# A nanobody against a PARP-type domain protein from Sphingobacterium

The surface we are looking at belongs to a PARP-type domain-containing protein from Sphingobacterium. A 126-residue nanobody covers an exposed strand near the target's N-terminus, a neighbouring aromatic patch, and an acidic helix with the loop that follows it.

Target sequence: MTQMLSSKTLTAKKSHRCDFCGMPIDIGEQYNRSFNVGDSAFTWKSHIHCDKIVEKIIDWDDLDDGGCSSDDFWTHVAVEWEKINNKSSTGQSYRQMLDEVRKHHNI

Starting nanobody: EVQLQASGGGLVQAGGSLRLSCAASGRISGLYVLAWFRQAPGKEREFVTAILPIRGGTSYTDSVKGRFTISRDNAKNTVYLEMNSLKPEDTAVYYCATGSLTGDTTVSLPSSYDYWGQGTQVTVSS

Predicted structure:
Amino acid sequence: MTQMLSSKTLTAKKSHRCDFCGMPIDIGEQYNRSFNVGDSAFTWKSHIHCDKIVEKIIDWDDLDDGGCSSDDFWTHVAVEWEKINNKSSTGQSYRQMLDEVRKHHNI
Amino acid sequence: EVQLQASGGGLVQAGGSLRLSCAASGRISGLYVLAWFRQAPGKEREFVTAILPIRGGTSYTDSVKGRFTISRDNAKNTVYLEMNSLKPEDTAVYYCATGSLTGDTTVSLPSSYDYWGQGTQVTVSS
């Protein structure tokens, strides 16, 4: 069976790490799991809010041909944070930047 | 609003090659999948291949594996389908489509896609 890629919203039965932000997905939290099975099997786990951030603030033409990586995620969160706050993100907490970007976009 | 334009179809002899293009206008979110579907006369639209917004991932239906290659040029908002070793069975209208990879999504299902291009005809003669 050639497996087609799927994404599914699941409830975490154990702790996972988000492949966008690197922070925990806690037991009982809903998250998205994207996966392919077969010849090139992989899994990508992400917070629902991180997916919404990518969808909201990152465009295809902002990315290289390999798609959105964790590094791309943080680069764009930092750029968006700088726009919101009109200041440099250098030295800012990743958690704080993510929280503020989420709040600004009601995510 | 996304608009997609598929092009590059034509008439080719069996064993030949074609390159299809799908150019997007408008905003393509970084979480969007682009896919190619095809529809032969009297048949339902079927999945051919998709390229993902993560891990550089691709998916191919069995009948095209090893012969077709999907790729993208994000700077041009364009996806390509390189079609080699074409067979008469590949004759169809080819459609590109895009949609978000969020929630419950199966990339082989047409219902997963919000935006569809007009098709481009590929005809493979014996």

Numbering runs sequentially along each chain, without an antibody scheme. At the start, the nanobody's CDR1 wraps around target W60, CDR2 meets the target aromatics F20, F42 and W44, and CDR3 runs along target residues L5 to T9. Every structure here is computed, and each verdict on binding is a prediction drawn from the modelled interface, not a measurement.

All substitutions are in the nanobody. We compare each variant with the working design, meaning the best one so far.

## 1. G30D

G30D, in CDR1, is predicted to impair binding severely. The glycine makes a backbone hydrogen bond with target I58, whereas the aspartate variant yields no reliable pose. A plausible reading is that a carboxylate fits poorly beside this acidic target loop. We keep the starting design.

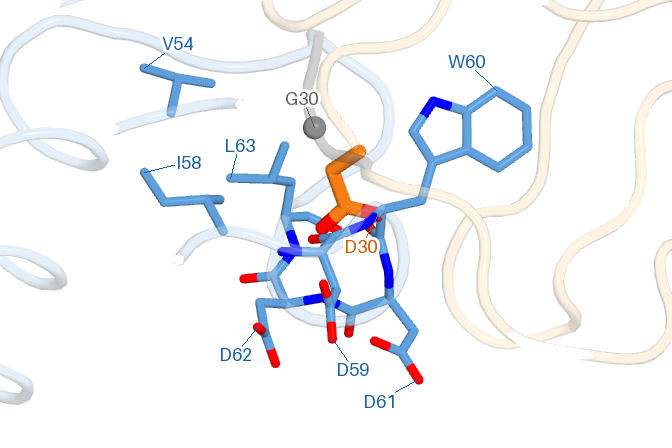
G30D is overlaid on the earlier pose near target I58, D59 and W60, with the old side chain gray, the new one orange and target residues blue. Throughout, dashed lines are the polar contacts of just the one model drawn; the text follows the consensus of the predictions, so the two can differ.

## 2. I28Y

With I28Y, also in CDR1, the modelled interaction gets much weaker. Isoleucine lies against target W60 and hydrogen-bonds to it through the backbone. With tyrosine, the complex cannot be placed with confidence, perhaps because the ring is too large for that space. I28 stays.

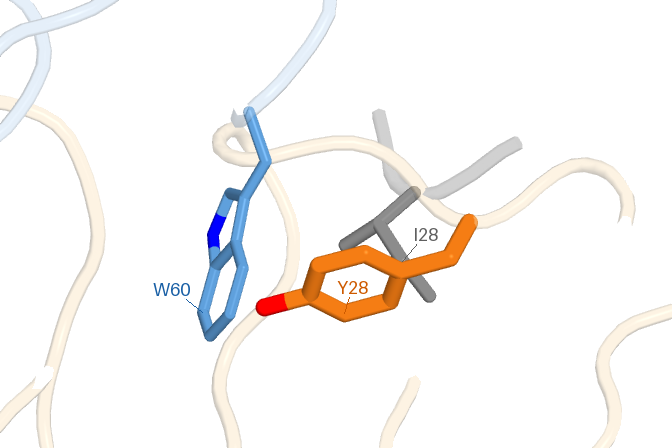
I28Y is overlaid on the earlier pose beside target W60.

## 3. R55F, L101F and D104L

R55F in CDR2, with L101F and D104L in CDR3, is predicted to be deleterious. F55 rests on target F42 and W44, as arginine did, and F101 adds target S34 to its contacts with L5 and S7. L104, however, gives up aspartate's contact with target K8 and its hydrogen bond to the T9 backbone. That loss is a possible cause, but we cannot separate the three substitutions, and none is kept.

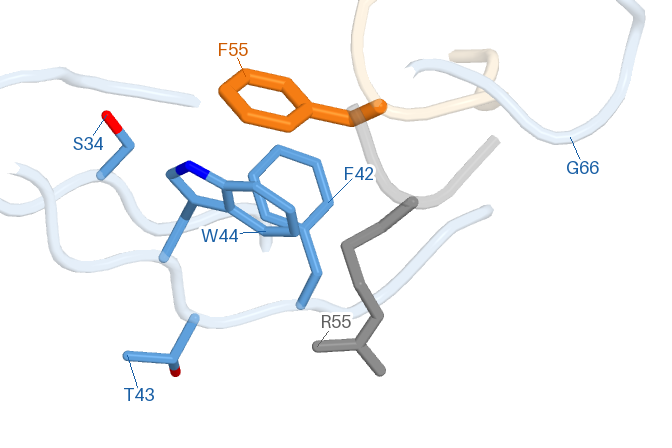
R55F is shown with target S34, F42 and W44.

## 4. S29M

S29M, in CDR1, scores far below the working design in the model. Serine only grazes the target, while methionine leans on target E55 and makes a backbone hydrogen bond to W60. Nanobody G103 loses its backbone bond to target K8, though L101 gains one to S7. These contacts do not explain so large a drop. We retain serine.

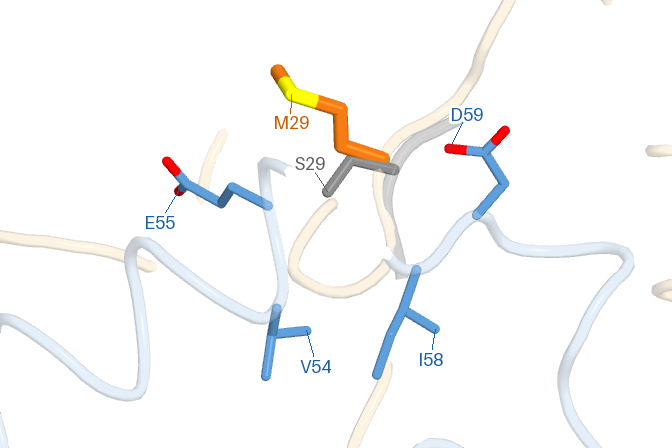
S29M is shown near target V54, E55, I58 and D59.

## 5. L31D

L31D, in CDR1, is predicted to impair binding. Leucine sits against target F20, D51 and V54. Aspartate loses those contacts and ends up close to target E55. Trading nonpolar packing for two neighbouring negative charges probably accounts for the result, and L31 remains.

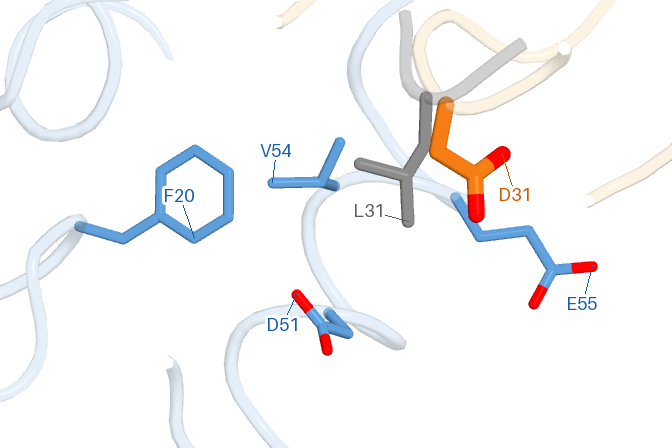
L31D is shown with target F20, D51, V54 and E55.

## 6. P53I

The CDR2 substitution P53I is predicted to be strongly deleterious. Isoleucine reaches target W60, and the backbone bond to target C68 passes from nanobody position 53 to 54. Meanwhile, nanobody I54 loses target W44, and G56 loses its bond to target G66. Proline's rigidity may help shape this loop, and we keep it.

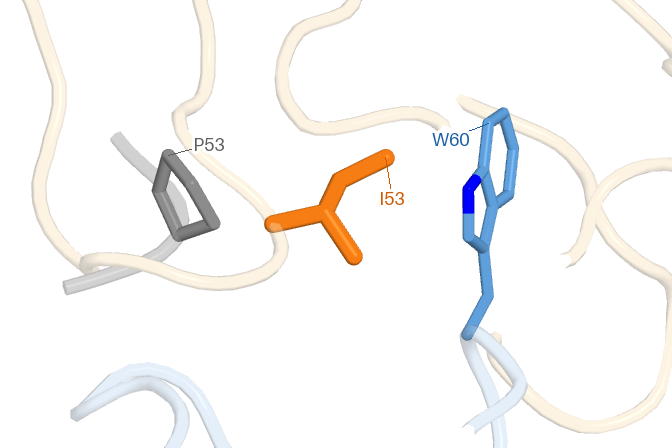
P53I is shown beside target W60.

## 7. L31K, Y32R and T105R

Combining L31K and Y32R in CDR1 with T105R in CDR3 makes the modelled interaction weaker. K31 forms a salt bridge with target D51 but loses leucine's contact with F20. R32 gains a backbone hydrogen bond to target W60, and R105 preserves the one to S7. Adding positive charge against an acidic surface is not enough here, although the contacts single out no culprit. The working design stands.

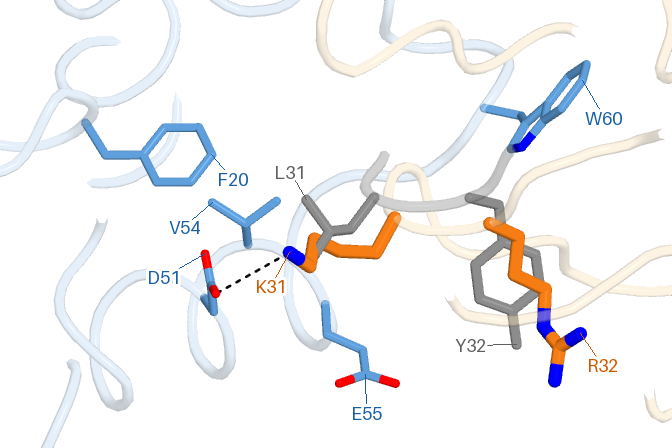
L31K and Y32R are shown with target F20, D51, E55 and W60.

## 8. L34Y, T102Q and D104T

L34Y in CDR1, together with T102Q and D104T in CDR3, scores below the working design computationally. Y34 still touches target W60, and Q102 gains a hydrogen bond to target E55. T104 only brushes the strand, losing aspartate's hold on target K8 and T9. Both variants that replace D104 fare worse, which suggests it matters, though neither isolates it. We discard all three.

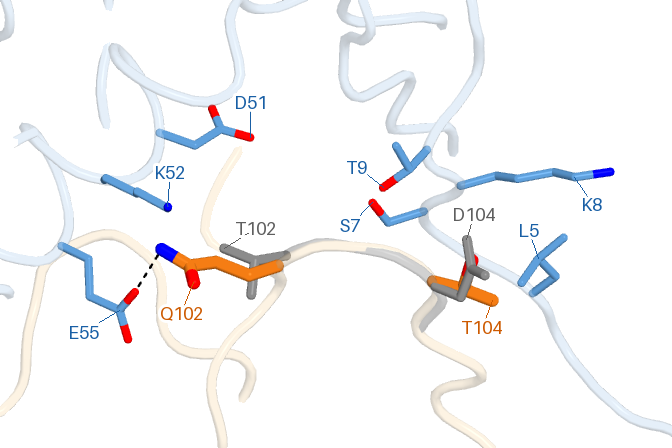
D104T and T102Q are shown with target K8, T9 and E55.

## 9. L31K, G103Y and T106I

L31K in CDR1, now with G103Y and T106I in CDR3, is predicted to impair binding greatly. No dependable pose emerges. In the working design, L31 packs against the target, G103 makes backbone bonds to target S7 and K8, and T106 makes little contact. Because variant 7 holds a pose with K31, the CDR3 substitutions are suspects, particularly the bulky ring in place of glycine. Nothing carries forward.

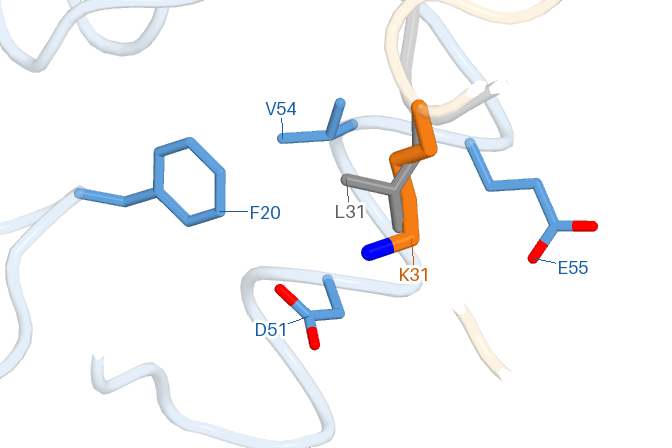
L31K is shown with target F20, D51, V54 and E55.

## 10. L34M

L34M, in CDR1, is predicted to be neutral. Methionine meets target W60 just as leucine does, so one flexible nonpolar side chain appears to stand in for another. With no clear gain, we keep L34.

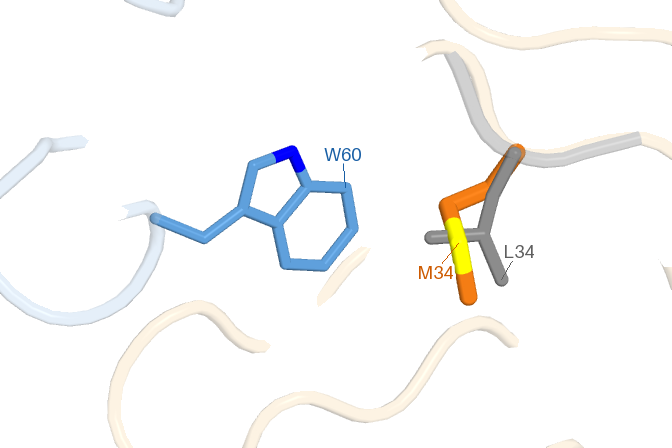
L34M is shown against target W60.

## 11. L52S

L52S, in CDR2, leaves the modelled interaction about the same. Serine keeps contact with target L5 but no longer reaches F42. Elsewhere, nanobody T58 gains backbone hydrogen bonds to target N36 and S40, while nanobody K65 loses its salt bridge with target D39. Gains and losses may cancel, and leucine stays.

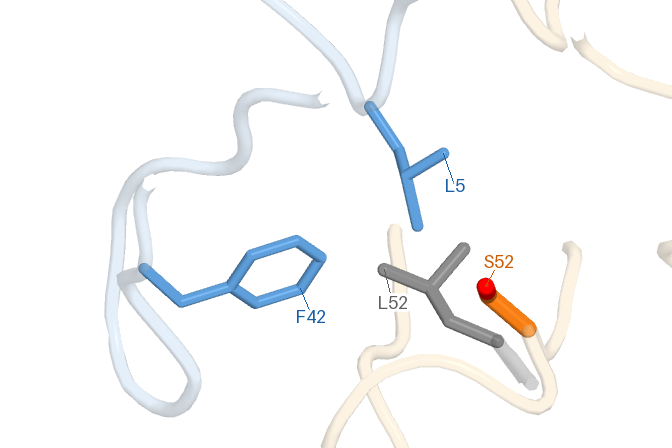
L52S is shown with target L5 and F42.

## 12. I28V, I54T and R55S

I28V in CDR1, with I54T and R55S in CDR2, is predicted to be highly deleterious. The nanobody adopts a different pose, and none of the new residues holds a stable contact. The originals cover target W60, F20, F42 and W44, so shrinking all three at once probably removes too much packing. We leave the working design as it is.

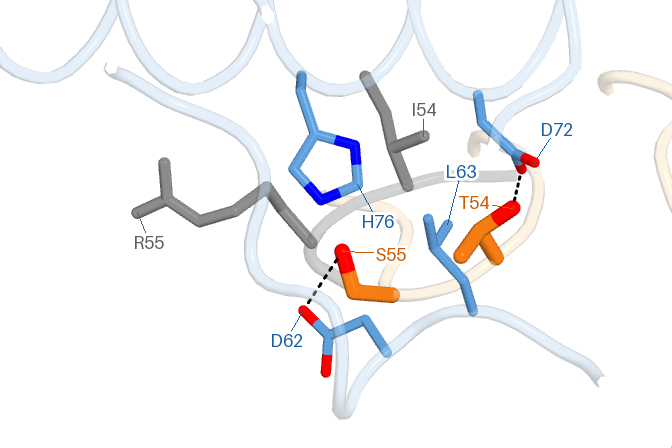
I54T and R55S are shown with the old binder overlaid on the new pose, near target D62, L63, D72 and H76.

## 13. S100R

S100R, in CDR3, is predicted to improve binding. Serine offers target E55 a hydrogen bond, whereas arginine lies along that glutamate and forms a salt bridge. Its length and positive charge seem well matched to the acidic helix. CDR2 also shifts toward target L63, but similar shifts appear in variants 3 and 7, so the salt bridge is the likelier explanation. This becomes the working design.

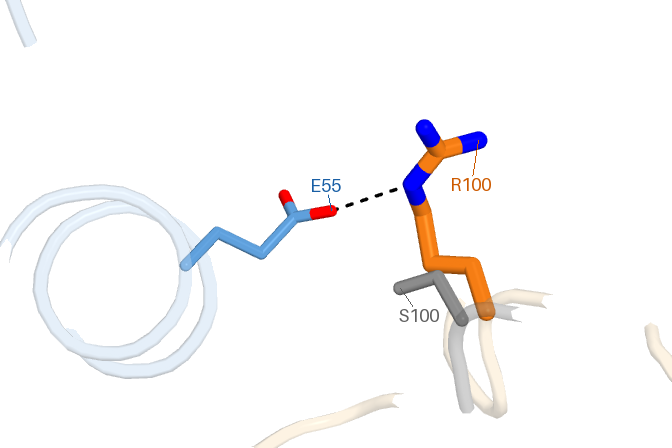
S100R is shown with target E55.

## 14. S59T, R100G and T106H

When S59T in CDR2 joins R100G and T106H in CDR3, the modelled interaction gets weaker. T59 gains a hydrogen bond to the backbone of target Q3, and H106 settles against target M4 and S6. Glycine, however, cannot maintain the salt bridge with target E55. The result fits an important role for R100, without isolating it. We stay with the S100R design.

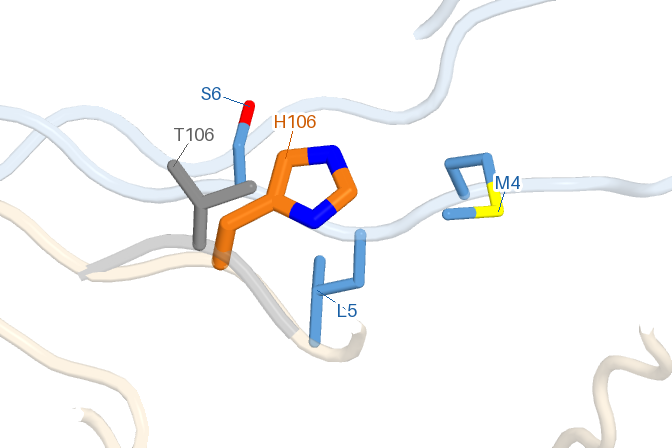
T106H is shown with target M4, L5 and S6.

## 15. L34V

L34V, in CDR1, scores level with the working design in the model. Valine still touches target W60, and nanobody I51 now joins it there. Like methionine, it suggests that this position tolerates several aliphatic shapes. L34 is retained.

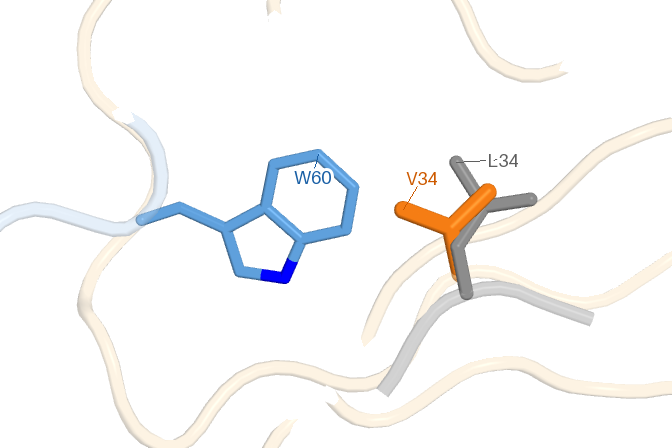
L34V is shown against target W60.

## 16. G30A

For G30A, in CDR1, the prediction is neutral. Alanine preserves the backbone bond to target I58 and adds packing against I58 and L63, while nanobody P53 loses touch with L63. Glycine is therefore not essential, and the trouble with aspartate probably lies in its charge or greater size. We keep G30.

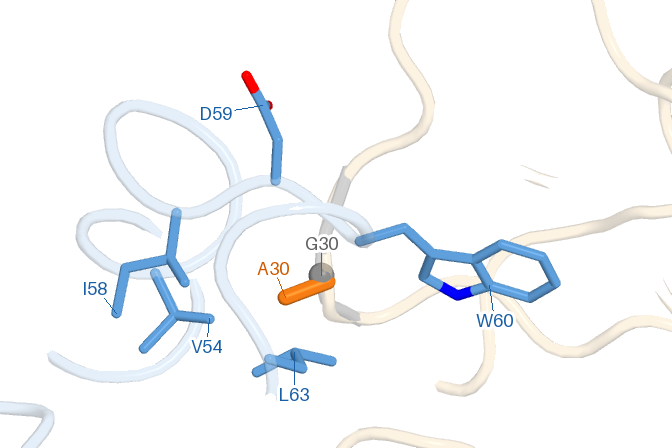
G30A is shown with target I58, W60 and L63.

## 17. I54L, R55L and L101F

I54L and R55L in CDR2, with L101F in CDR3, are together predicted to be beneficial. L54 keeps target F20, L63 and the backbone bond to C68, and adds V54. L55 gives up arginine's hydrogen bond to target C68 but now spans F20, F42 and W44. F101 extends its strand contacts to target S34, while nanobody L31 loses target D51 and V54.

Fuller nonpolar coverage plausibly explains the gain, but no substitution can take the credit alone, and L101F also appears in the weaker variant 3. All three carry forward.

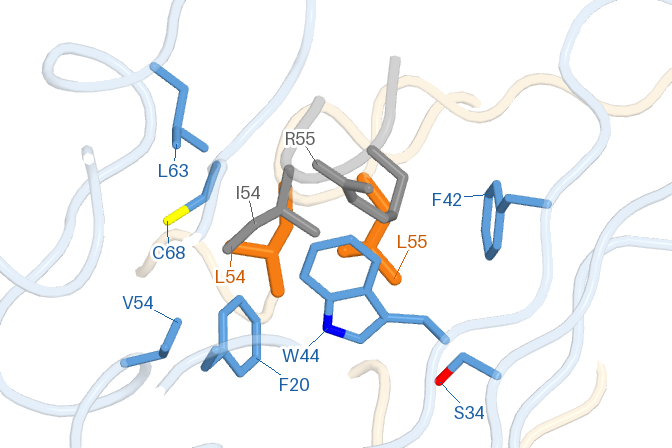
I54L and R55L are shown with target F20, F42, W44, V54, L63 and C68.

## What this target wants from a binder

The best design overall is variant 17, which carries I54L, R55L, S100R and L101F. It is predicted to bind far better than the start, with a confidently modelled interface.

Final nanobody: EVQLQASGGGLVQAGGSLRLSCAASGRISGLYVLAWFRQAPGKEREFVTAILPLLGGTSYTDSVKGRFTISRDNAKNTVYLEMNSLKPEDTAVYYCATGRFTGDTTVSLPSSYDYWGQGTQVTVSS

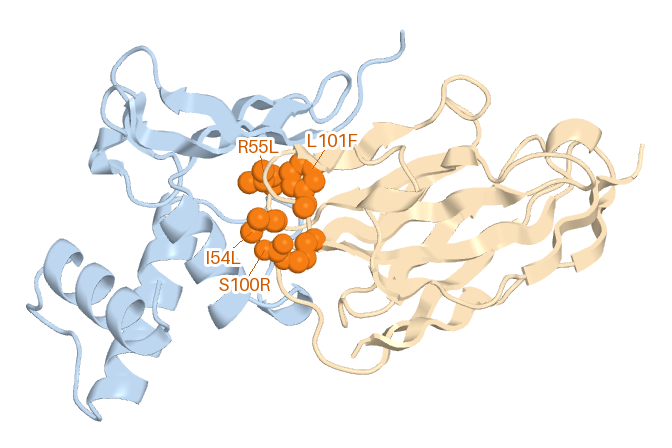
The final complex is shown with the target pale blue, the nanobody pale orange and the side chains that differ from the start as orange spheres.

The predictions favor nonpolar packing around target W60, supplied by nanobody I28, L34, P53 and V79. Position 34 accepts leucine, methionine or valine, and position 30 accepts glycine or alanine. Over target F20, F42 and W44, they favor leucines at nanobody positions 54 and 55, tested together with phenylalanine at 101.

They also favor well-placed positive charge. Arginine at nanobody position 100, paired with target E55, is the only single substitution predicted to help, and R27 pairs with target D59. Along the target strand from L5 to T9, the best design preserves CDR3's backbone hydrogen bonds and keeps aspartate at 104.

The predictions argue against aspartate at nanobody positions 30 or 31, tyrosine at 28, methionine at 29 and isoleucine at 53, and against shrinking 28, 54 and 55 together. Several weaker variants gain new contacts, so judge each addition alongside what the rest of the interface loses.